Sequence variants of a minibinder against the propanediol dehydratase small subunit

The target is the small subunit of propanediol dehydratase from Citrobacter freundii: MNTDAIESMVRDVLSRMNSLQGESATPVAASSSAHTAKVTDYPLANKHPEWVKTATNKTLDDFTLENVLSNKVTAQDMRITPETLRLQAEIAKDAGRDRLAMNFERAAELTAVPDDRILEIYNALRPYRSTKDELMAIADDLENRYQAKICAAFVREAAALYVERKKLKGDD

The starting design is a minibinder of 93 residues: NKMSFFAQVQVLLLAMLTQVPKEKRKALFEQLVKMPKNEKQFELAKLALVNVMENGLEMYEDGEISKEELEEYIEDGEEEMEILDEEDEKAKQ

Folding the sequences together gives this model.
């Protein structure tokens, strides 16, 4: 994966923005959390900063440019826990922001996936790189080995779109 | 038990764009830029940024943000990508 490939992905997003039509697809996501968050807790970082703390007990209010430059806040302080992610997803869902909730739940699923595997999957998802069967196998791997059901559904959807739009291996 | 580097960056960027006031986003992104990164981690950080911009497009398609908000997200993301590219090139010297 190189800078040219990443820039191509960004330009694809911009191109989609200019050609958007009214189209909707809403995958269903299962929620699992020890806390039952309510819509009145949104946004989580402002209403319940104690729920959104780093492993070093810092909140988002501690993250200022002055603190970063003086090393009062460091890279160690930037971690967010998987539990906090799932709470944010519950709050977004209760607020009716289903896409945002899905995005936080997808991010939480990725905590279990090694970085090398993430790079492999992203390379396989580039246009003209994989067959449909290869993409479906990635989805099965995500779901069965990593319990990443939402990510798996996303990959299956991408596979179907690549069939339709002729972006599979050999279609170029 | 620890988050992968990709997941950590993606979560941070997503939270910055959706939960953090605009005036605080610069400090958080500066911390990301300052994190020691090998070549693989630079690639992962750029992928996470692309993914978060695609998340913005998905939110626009579902009506959760306006076209103007999406344009701002994409413009900010492109600026952040340029900074990551600069730091990546510096690390290769």
């Amino acid at each position: 994966m190189n800078t040219d490939a990443i820039e191509s992905m960004v330009r694809d997003v911009l191109s989609r923005m200019n050609s958007l039509q009214g189209e909707s697809a809403t995958p269903v996501a299962a929620s699992s959390s020890a806390h039952t968050a309510k819509v009145t807790d949104y946004p989580l970082a402002n209403k319940h900063p104690e729920w959104v703390k780093t492993a070093t007990n810092k909140t988002l209010d501690d993250f200022t440019l002055e603190n970063v430059l003086s090393n009062k806040v460091t890279a160690q302080d930037m971690r967010i826990t998987p539990e906090t992610l799932r709470l944010q997803a519950e709050i977004a869902k209760d607020a009716g922001r289903d896409r945002l909730a899905m995005n936080f739940e997808r991010a939480a699923e990725l905590t279990a996936v090694p970085d090398d595997r993430i790079l492999e999957i992203y390379n396989a998802l580039r246009p003209y790189r994989s067959t449909k069967d290869e993409l479906m196998a990635i989805a099965d791997d995500l779901e069965n080995r990593y319990q990443a059901k939402i990510c798996a559904a996303f990959v299956r959807e991408a596979a179907a779109l690549y069939v339709e739009r002729k972006k599979l291996k050999g279609d170029d | 038990n620890k988050m992968s580097f990709f997941a950590q960056v993606q979560v941070l960027l997503l939270a910055m764009l959706t939960q953090v006031p605009k005036e605080k986003r610069k400090a958080l992104f500066e911390q990301l830029v300052k994190m020691p990164k090998n070549e693989k981690q630079f690639e992962l950080a750029k992928l996470a940024l692309v993914n978060v911009m695609e998340n913005g497009l998905e939110m626009y398609e579902d009506g959760e943000i306006s076209k103007e908000e999406l344009e701002e997200y994409i413009e900010d993301g492109e600026e952040e990508m340029e900074i990551l590219d600069e730091e990546d090139e510096k690390a290769k010297q």

The site is broad and mostly helical. The binder's first helix lies against a largely hydrophobic target surface that includes Ile80, Phe104 and Leu110, and its second meets target Phe63, Leu65 and Met78. The third runs past target Tyr122 and Arg99 and, together with the fourth, contacts the target's N-terminal helix.

All structures and binding outcomes here are computed, and none is supported by experiment. Each design is compared with the parent sequence, the best found so far, and its edits are carried forward only if it improves on that parent.

The first design combines Leu47→Tyr, Tyr60→Ile and Glu71→Met, and is predicted to bind far worse. In the parent, Leu47 sits among target Met1, Met9 and Tyr122, Tyr60 meets target Leu20, and Glu71 meets target Met17. Tyrosine may be too bulky at position 47, but the variant cannot be placed reliably, so the cause is uncertain.

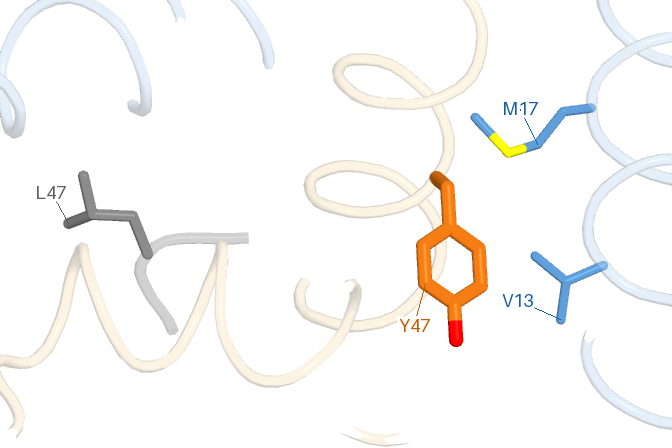
Binder edit Leu47→Tyr with target Val13 and Met17; in the close-ups, old side chains are gray, new ones orange and target residues blue. Only one of the repeated predictions is pictured each time, with dashes for its possible hydrogen bonds; the description keeps to bonds found in a majority of the models.

With Asn51→Glu, Asn55→Ala, Glu58→Asp and Asp62→Ala, predicted affinity is about the same. The binder shifts, and the salt bridge to target Arg106 passes from position 58 to Glu51. Ala62 cannot pair with target Arg99, but Asp58 still does, and Ala55 stays against target Asn103. The charge pairs gained and lost may roughly cancel.

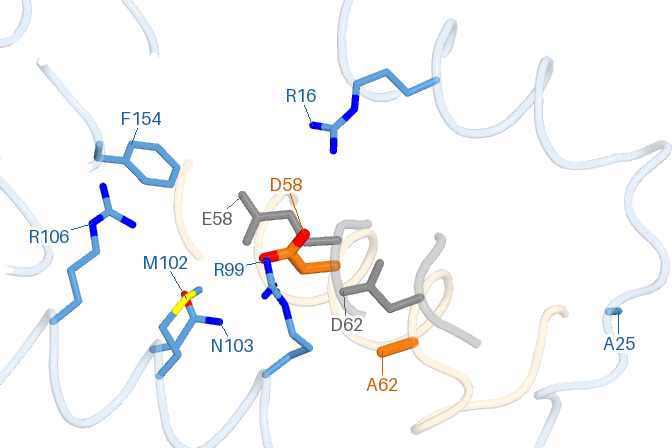
Glu58→Asp and Asp62→Ala with target Arg16, Arg99, Asn103 and Arg106.

A design carrying Val11→Gly, Ala15→Ile and Asn51→Lys is predicted to bind better. Gly11 gives up valine's packing against target Ile80 and Leu85, while Ile15 reaches target Gln88 and Phe104 from a position that had no lasting contact. Lys51 rests on target Tyr122 without asparagine's hydrogen bond. Added hydrophobic surface at position 15 plausibly outweighs these losses, although no edit is isolated. This design becomes the parent sequence.

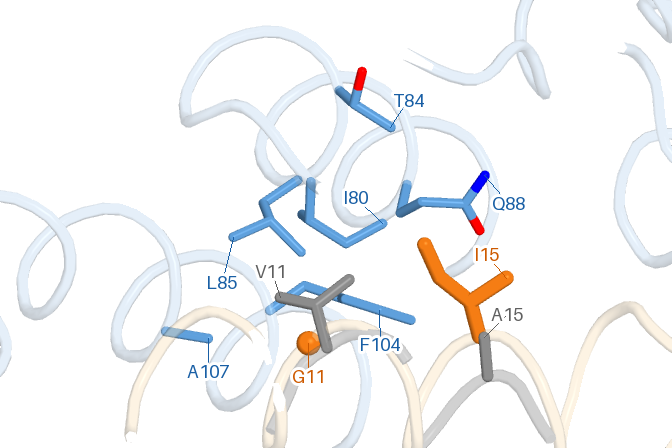
Ala15→Ile and Val11→Gly with target Ile80, Leu85, Gln88 and Phe104.

Together, Ile15→Ala, Asn55→Thr, Glu58→Asp and Glu78→Ser are expected to hurt. As the binder moves, Ala15 contacts target Ile80 instead of Gln88 and Phe104, Thr55 only grazes target Asn103, and Ser78 loses target Val13. Asp58 gains a salt bridge to target Arg16 and a hydrogen bond to Asn103, apparently too little compensation. The result fits a preference for bulk at position 15.

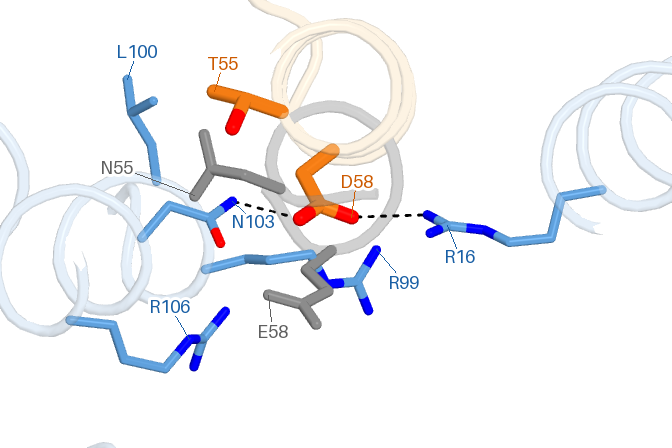
Glu58→Asp and Asn55→Thr with target Arg16, Arg99 and Asn103.

The pair Lys2→Gly and Met3→Ile leaves predicted binding essentially unchanged. Position 2 hardly engages the target in either form. Ile3 keeps target Thr111 but loses methionine's reach to Ile80, Thr81 and Pro82, a loss perhaps offset by binder Gln8 settling against target Arg79 and Ile80.

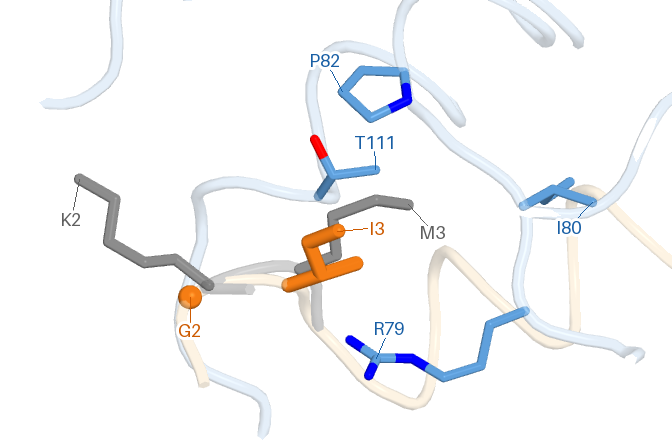
Met3→Ile and Lys2→Gly with target Arg79, Ile80, Pro82 and Thr111.

The edits Phe6→Ile, Leu12→Gln, Glu43→Tyr and Glu61→Ala make the binder far less likely to bind, by the model. In the parent, Phe6 lies among target Leu110, Ile118 and Tyr122, Leu12 covers target Met78, and Glu43 meets target Leu119, while Glu61 has no stable partner. Losing the aromatic ring and making position 12 polar could both undermine hydrophobic packing, but there is no dependable structure to confirm this.

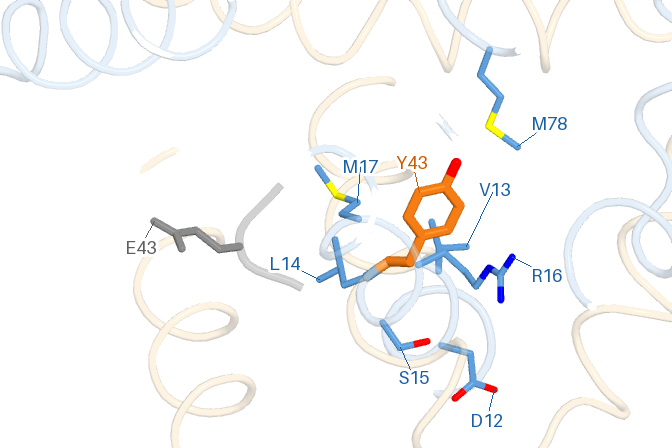
Glu43→Tyr with target Val13, Arg16, Met17 and Met78.

Combining Lys2→Met, Lys46→Ile and Lys67→Leu decreases predicted affinity sharply, and no convincing complex emerges. The old contacts do not explain this, since only Lys67, against target Asn2, has an appreciable one. Exchanging three lysines for hydrophobic residues may disturb the binder's charge balance or fold.

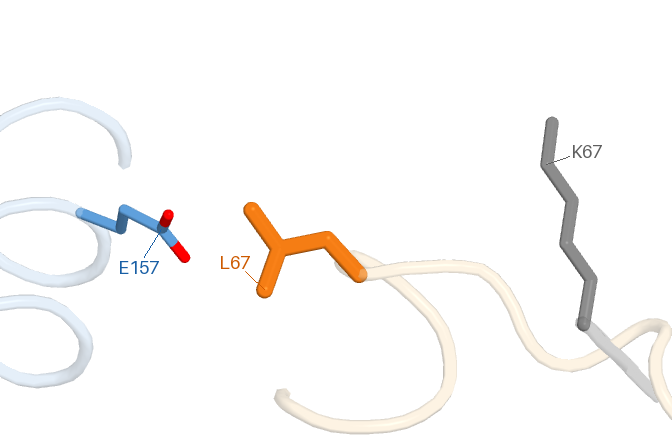
Lys67→Leu with target Glu157.

A design with Ser4→Asn, Gln8→Tyr, Asp62→Glu and Glu71→Phe is predicted to bind about as well as the parent sequence. Tyr8 spreads over target Met78, Arg79 and Ile80, and Phe71 contacts target Met17 and Gln21 in place of Met1. Asn4 still bonds to the target backbone, and Glu62 still pairs with target Arg99. However, the binder shifts and its Phe6 loses target Asp115 and Tyr122, which may cancel the gains.

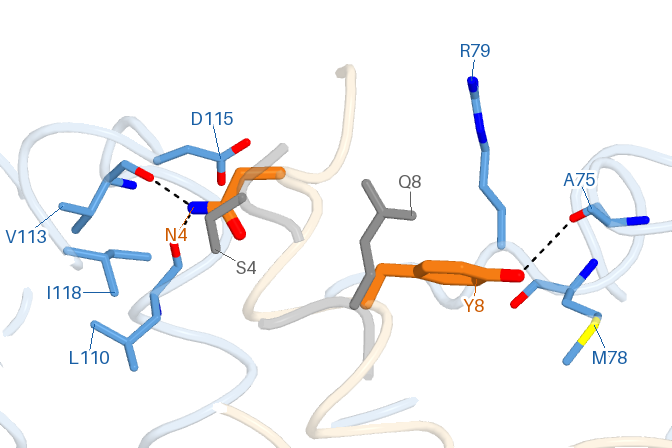
Ser4→Asn and Gln8→Tyr with target Met78, Arg79, Leu110 and Val113.

Phe5→Thr, Leu28→Phe and Leu32→Ile are jointly expected neither to help nor to hurt. Thr5 adds a side-chain hydrogen bond to target Asp115, Phe28 extends from target Phe63 to Leu60 and Met78, and Ile32 closes on the same methionine. Against this, binder Ser4 and Phe6 lose backbone hydrogen bonds to the target, so one region seems to tighten as another loosens.

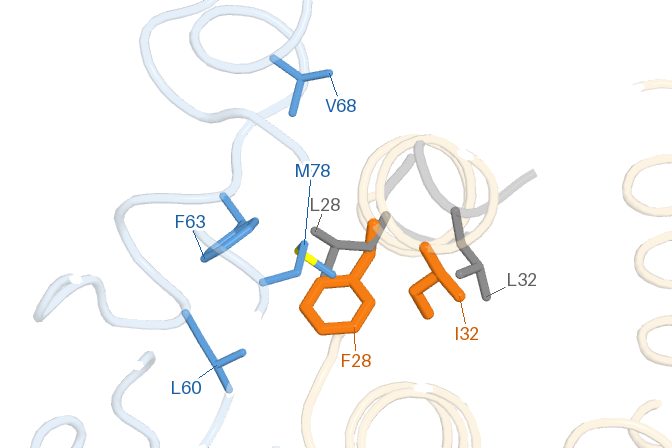
Leu28→Phe and Leu32→Ile with target Leu60, Phe63, Val68 and Met78.

With Lys2→Tyr, Leu14→Val, Lys22→Leu and Met59→Gln, the design is predicted to bind worse. The shorter Val14 keeps target Phe104 but loses Asn103, and Gln59 keeps target Leu100 but loses Arg99. Position 22 remains out of contact. Thinner packing in this region is a plausible cause, and new hydrogen bonds from Tyr2 to target Asp115 do not rescue the design.

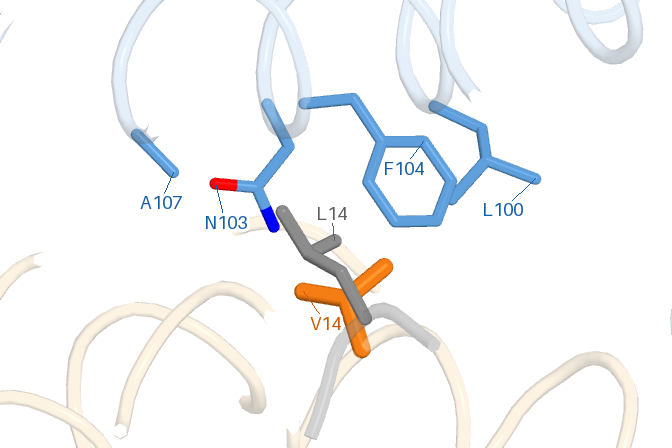
Leu14→Val with target Leu100, Asn103, Phe104 and Ala107.

When Met3→Ile, Leu57→Pro, Ser66→Thr and Ile74→Met are introduced, predicted affinity increases. Met74 lies on target Val13, whereas isoleucine met Met9 and Val10. Ile3 retains only target Thr111, Pro57 loses target Val10, and Thr66 has no lasting partner. Elsewhere, binder Gln8 and Gln10 gain target Arg79 and Ala107, respectively. Proline may alter the third helix, but the contacts give no clear explanation. All four edits enter the parent sequence.

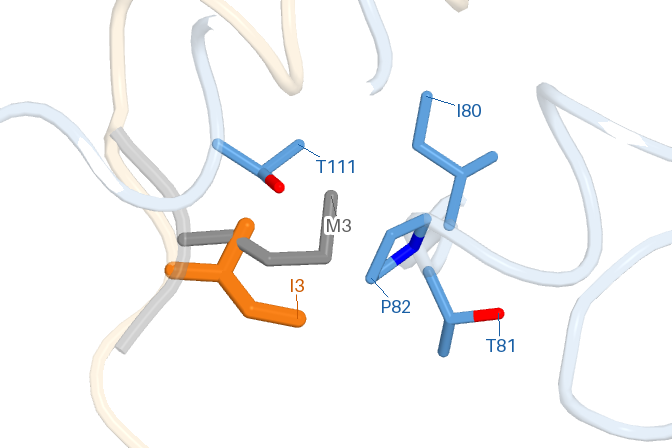
Met3→Ile with target Ile80, Thr81, Pro82 and Thr111.

Ile3→Asn with Lys51→Phe is expected to hurt greatly. The parent residues lie against target Thr111 and Tyr122, respectively, and the variant has no trustworthy placement. Lost hydrophobicity at position 3 or crowding by a rigid ring at position 51 could be responsible.

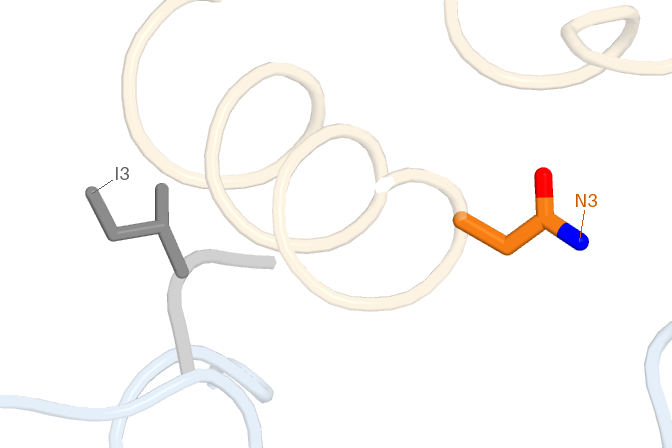
Ile3→Asn in the binder, with no target residue drawn.

By the model, a design with Leu17→Ala, Lys51→Asn, Pro57→Val and Ile65→Met is about as likely to bind as its parent. In a shifted pose, Asn51 recovers the hydrogen bond to target Tyr122 and Val57 reaches target Val10, while Ala17 and Met65 stay clear of the target. Neither Lys51 nor Pro57 therefore appears indispensable.

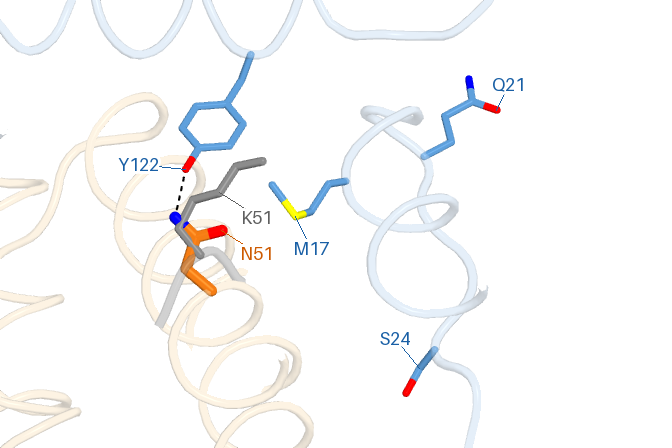
Lys51→Asn with target Met17, Gln21, Ser24 and Tyr122.

After Ile3→Pro, Lys51→Thr and Asn55→Ala, predicted affinity holds roughly level. Pro3 only brushes target Thr111, Thr51 stays on target Tyr122, and Ala55 loses the hydrogen bond to target Asn103. These losses seem tolerable, perhaps helped by a new hydrogen bond between binder Gln19 and target Gln88.

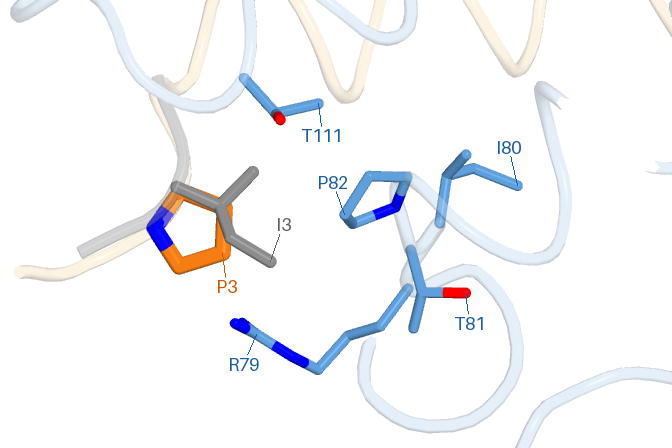
Ile3→Pro with target Arg79, Pro82 and Thr111.

The combination of Leu12→Ile, Ile15→Tyr, Glu30→Lys and Asp62→Glu makes little difference to predicted binding. The binder moves, and Tyr15 exchanges target Gln88 and Phe104 for Leu60, Met78 and a hydrogen bond to the Val52 backbone. Ile12 keeps target Met78 but loses Ile80, Glu62 lacks the salt bridge to target Arg99, and Lys30 has no stable contact. Position 15 evidently accepts a larger residue, which finds different partners.

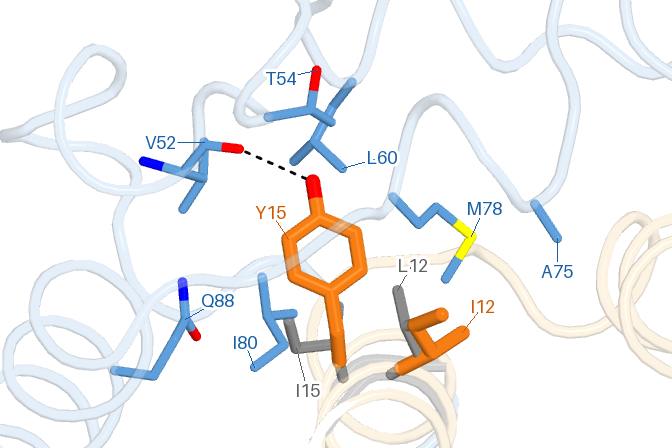
Ile15→Tyr and Leu12→Ile with target Val52, Leu60, Met78, Ile80 and Gln88.

Asp62→Ala and Glu80→Tyr yield a design that is more likely to bind, by the model. Ala62 gives up the salt bridge to target Arg99, and binder position 80 has no persistent contact before or after, so the contacts do not account for the gain. Removing negative charges from an acidic binder may help, as may alanine's preference for helices, although Ala62 earlier appeared in a neutral combination. Both edits join the parent sequence.

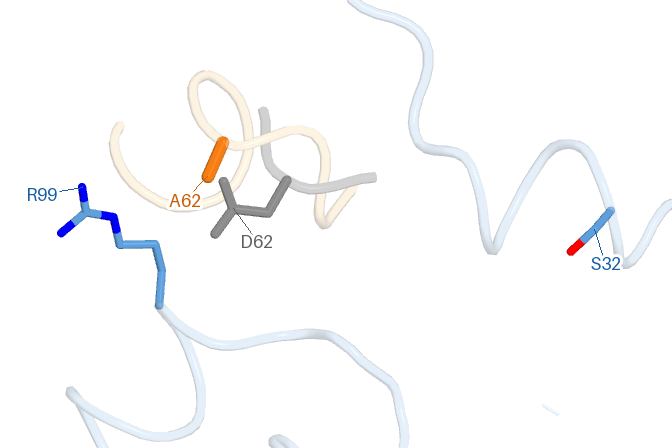
Asp62→Ala with target Ser32 and Arg99.

With Gln10→Val and Asn55→Thr, the binder is predicted to bind much as before. Val10 covers target Ala107 as glutamine did, and Thr55 stays against target Asn103 without the hydrogen bond. That bond again looks dispensable.

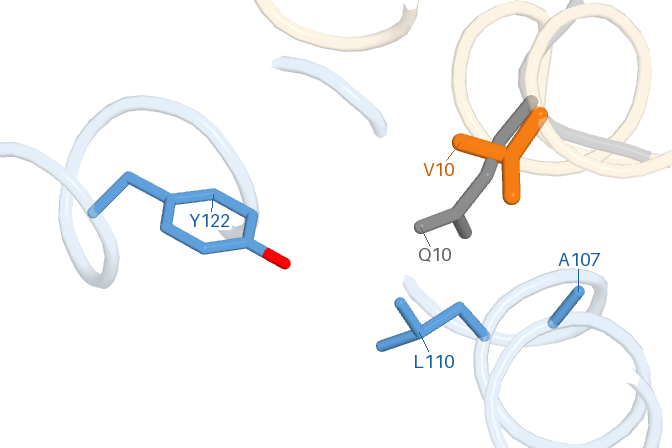
Gln10→Val with target Ala107, Leu110 and Tyr122.

Pairing Tyr60→Ser with Met74→Tyr decreases predicted affinity steeply and leaves the binder's position unresolved. In the parent, Tyr60 covers target Leu20, and Met74 fits against target Val13 and Met17. Serine may be too small for the first role, or tyrosine too bulky for the second. Both designs that replace Tyr60 fare badly, though neither isolates it.

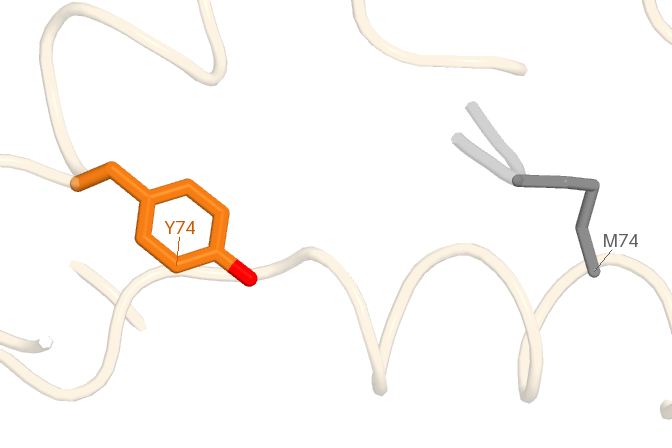
Met74→Tyr in the binder, with no target residue drawn.

A design bearing Leu14→Tyr, Lys40→His and Ala62→Glu is predicted to bind slightly worse. Tyr14 adds target Leu100 to its contacts with Asn103 and Phe104, and Glu62 leans on target Arg99 without a salt bridge. His40 forms a hydrogen bond to target Asp116 where lysine formed a salt bridge. That lost charge pair, the restored acid or the larger ring could each explain the small decline.

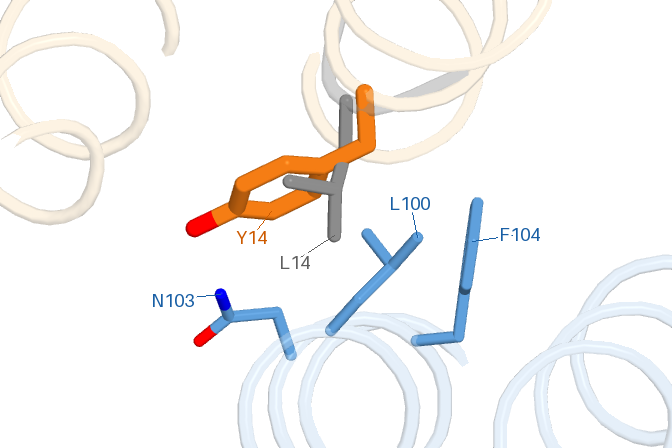
Leu14→Tyr with target Leu100, Asn103 and Phe104.

The best design overall carries Met3→Ile, Val11→Gly, Ala15→Ile, Asn51→Lys, Leu57→Pro, Asp62→Ala, Ser66→Thr, Ile74→Met and Glu80→Tyr. It is predicted to bind far better than the start, and its interface is modelled with confidence.

Its sequence is: NKISFFAQVQGLLLIMLTQVPKEKRKALFEQLVKMPKNEKQFELAKLALVKVMENGPEMYEAGEITKEELEEYMEDGEEYMEILDEEDEKAKQ

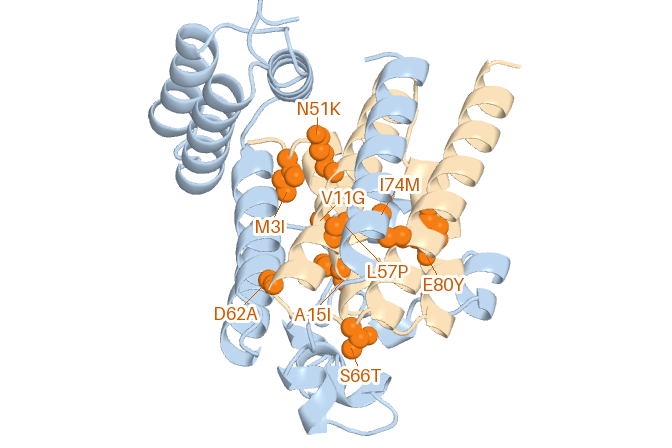
The whole final complex, with the target pale blue, the binder pale orange and side chains that differ from the start as orange spheres.

Because every design combines edits, the preferences of single positions remain inferences. The predictions favor a hydrophobic face on the binder's first helix: aromatic Phe6 against target Leu110, Ile118 and Tyr122, leucine or isoleucine at position 12 against target Met78, Leu14 against target Phe104, and a large residue such as isoleucine or tyrosine at position 15. Along the target's N-terminal helix, they favor binder Leu47 against Met1, Tyr60 against Leu20 and a flexible Met74 against Val13 and Met17. Polar support comes from binder Lys40, paired with target Asp116, and from Glu64, never varied, which bonds to the target backbone from Asp98 to Leu100. Binder positions 51 and 55 need no hydrogen bond, and position 62 needs no salt bridge.

The predictions disfavor combinations that shrink binder positions 6, 14, 15 or 60, introduce aromatic rings at 43, 47, 51 or 74, or replace several lysines with hydrophobic residues. Overall, they favor preserving well-fitted hydrophobic packing across this broad site over adding polar contacts.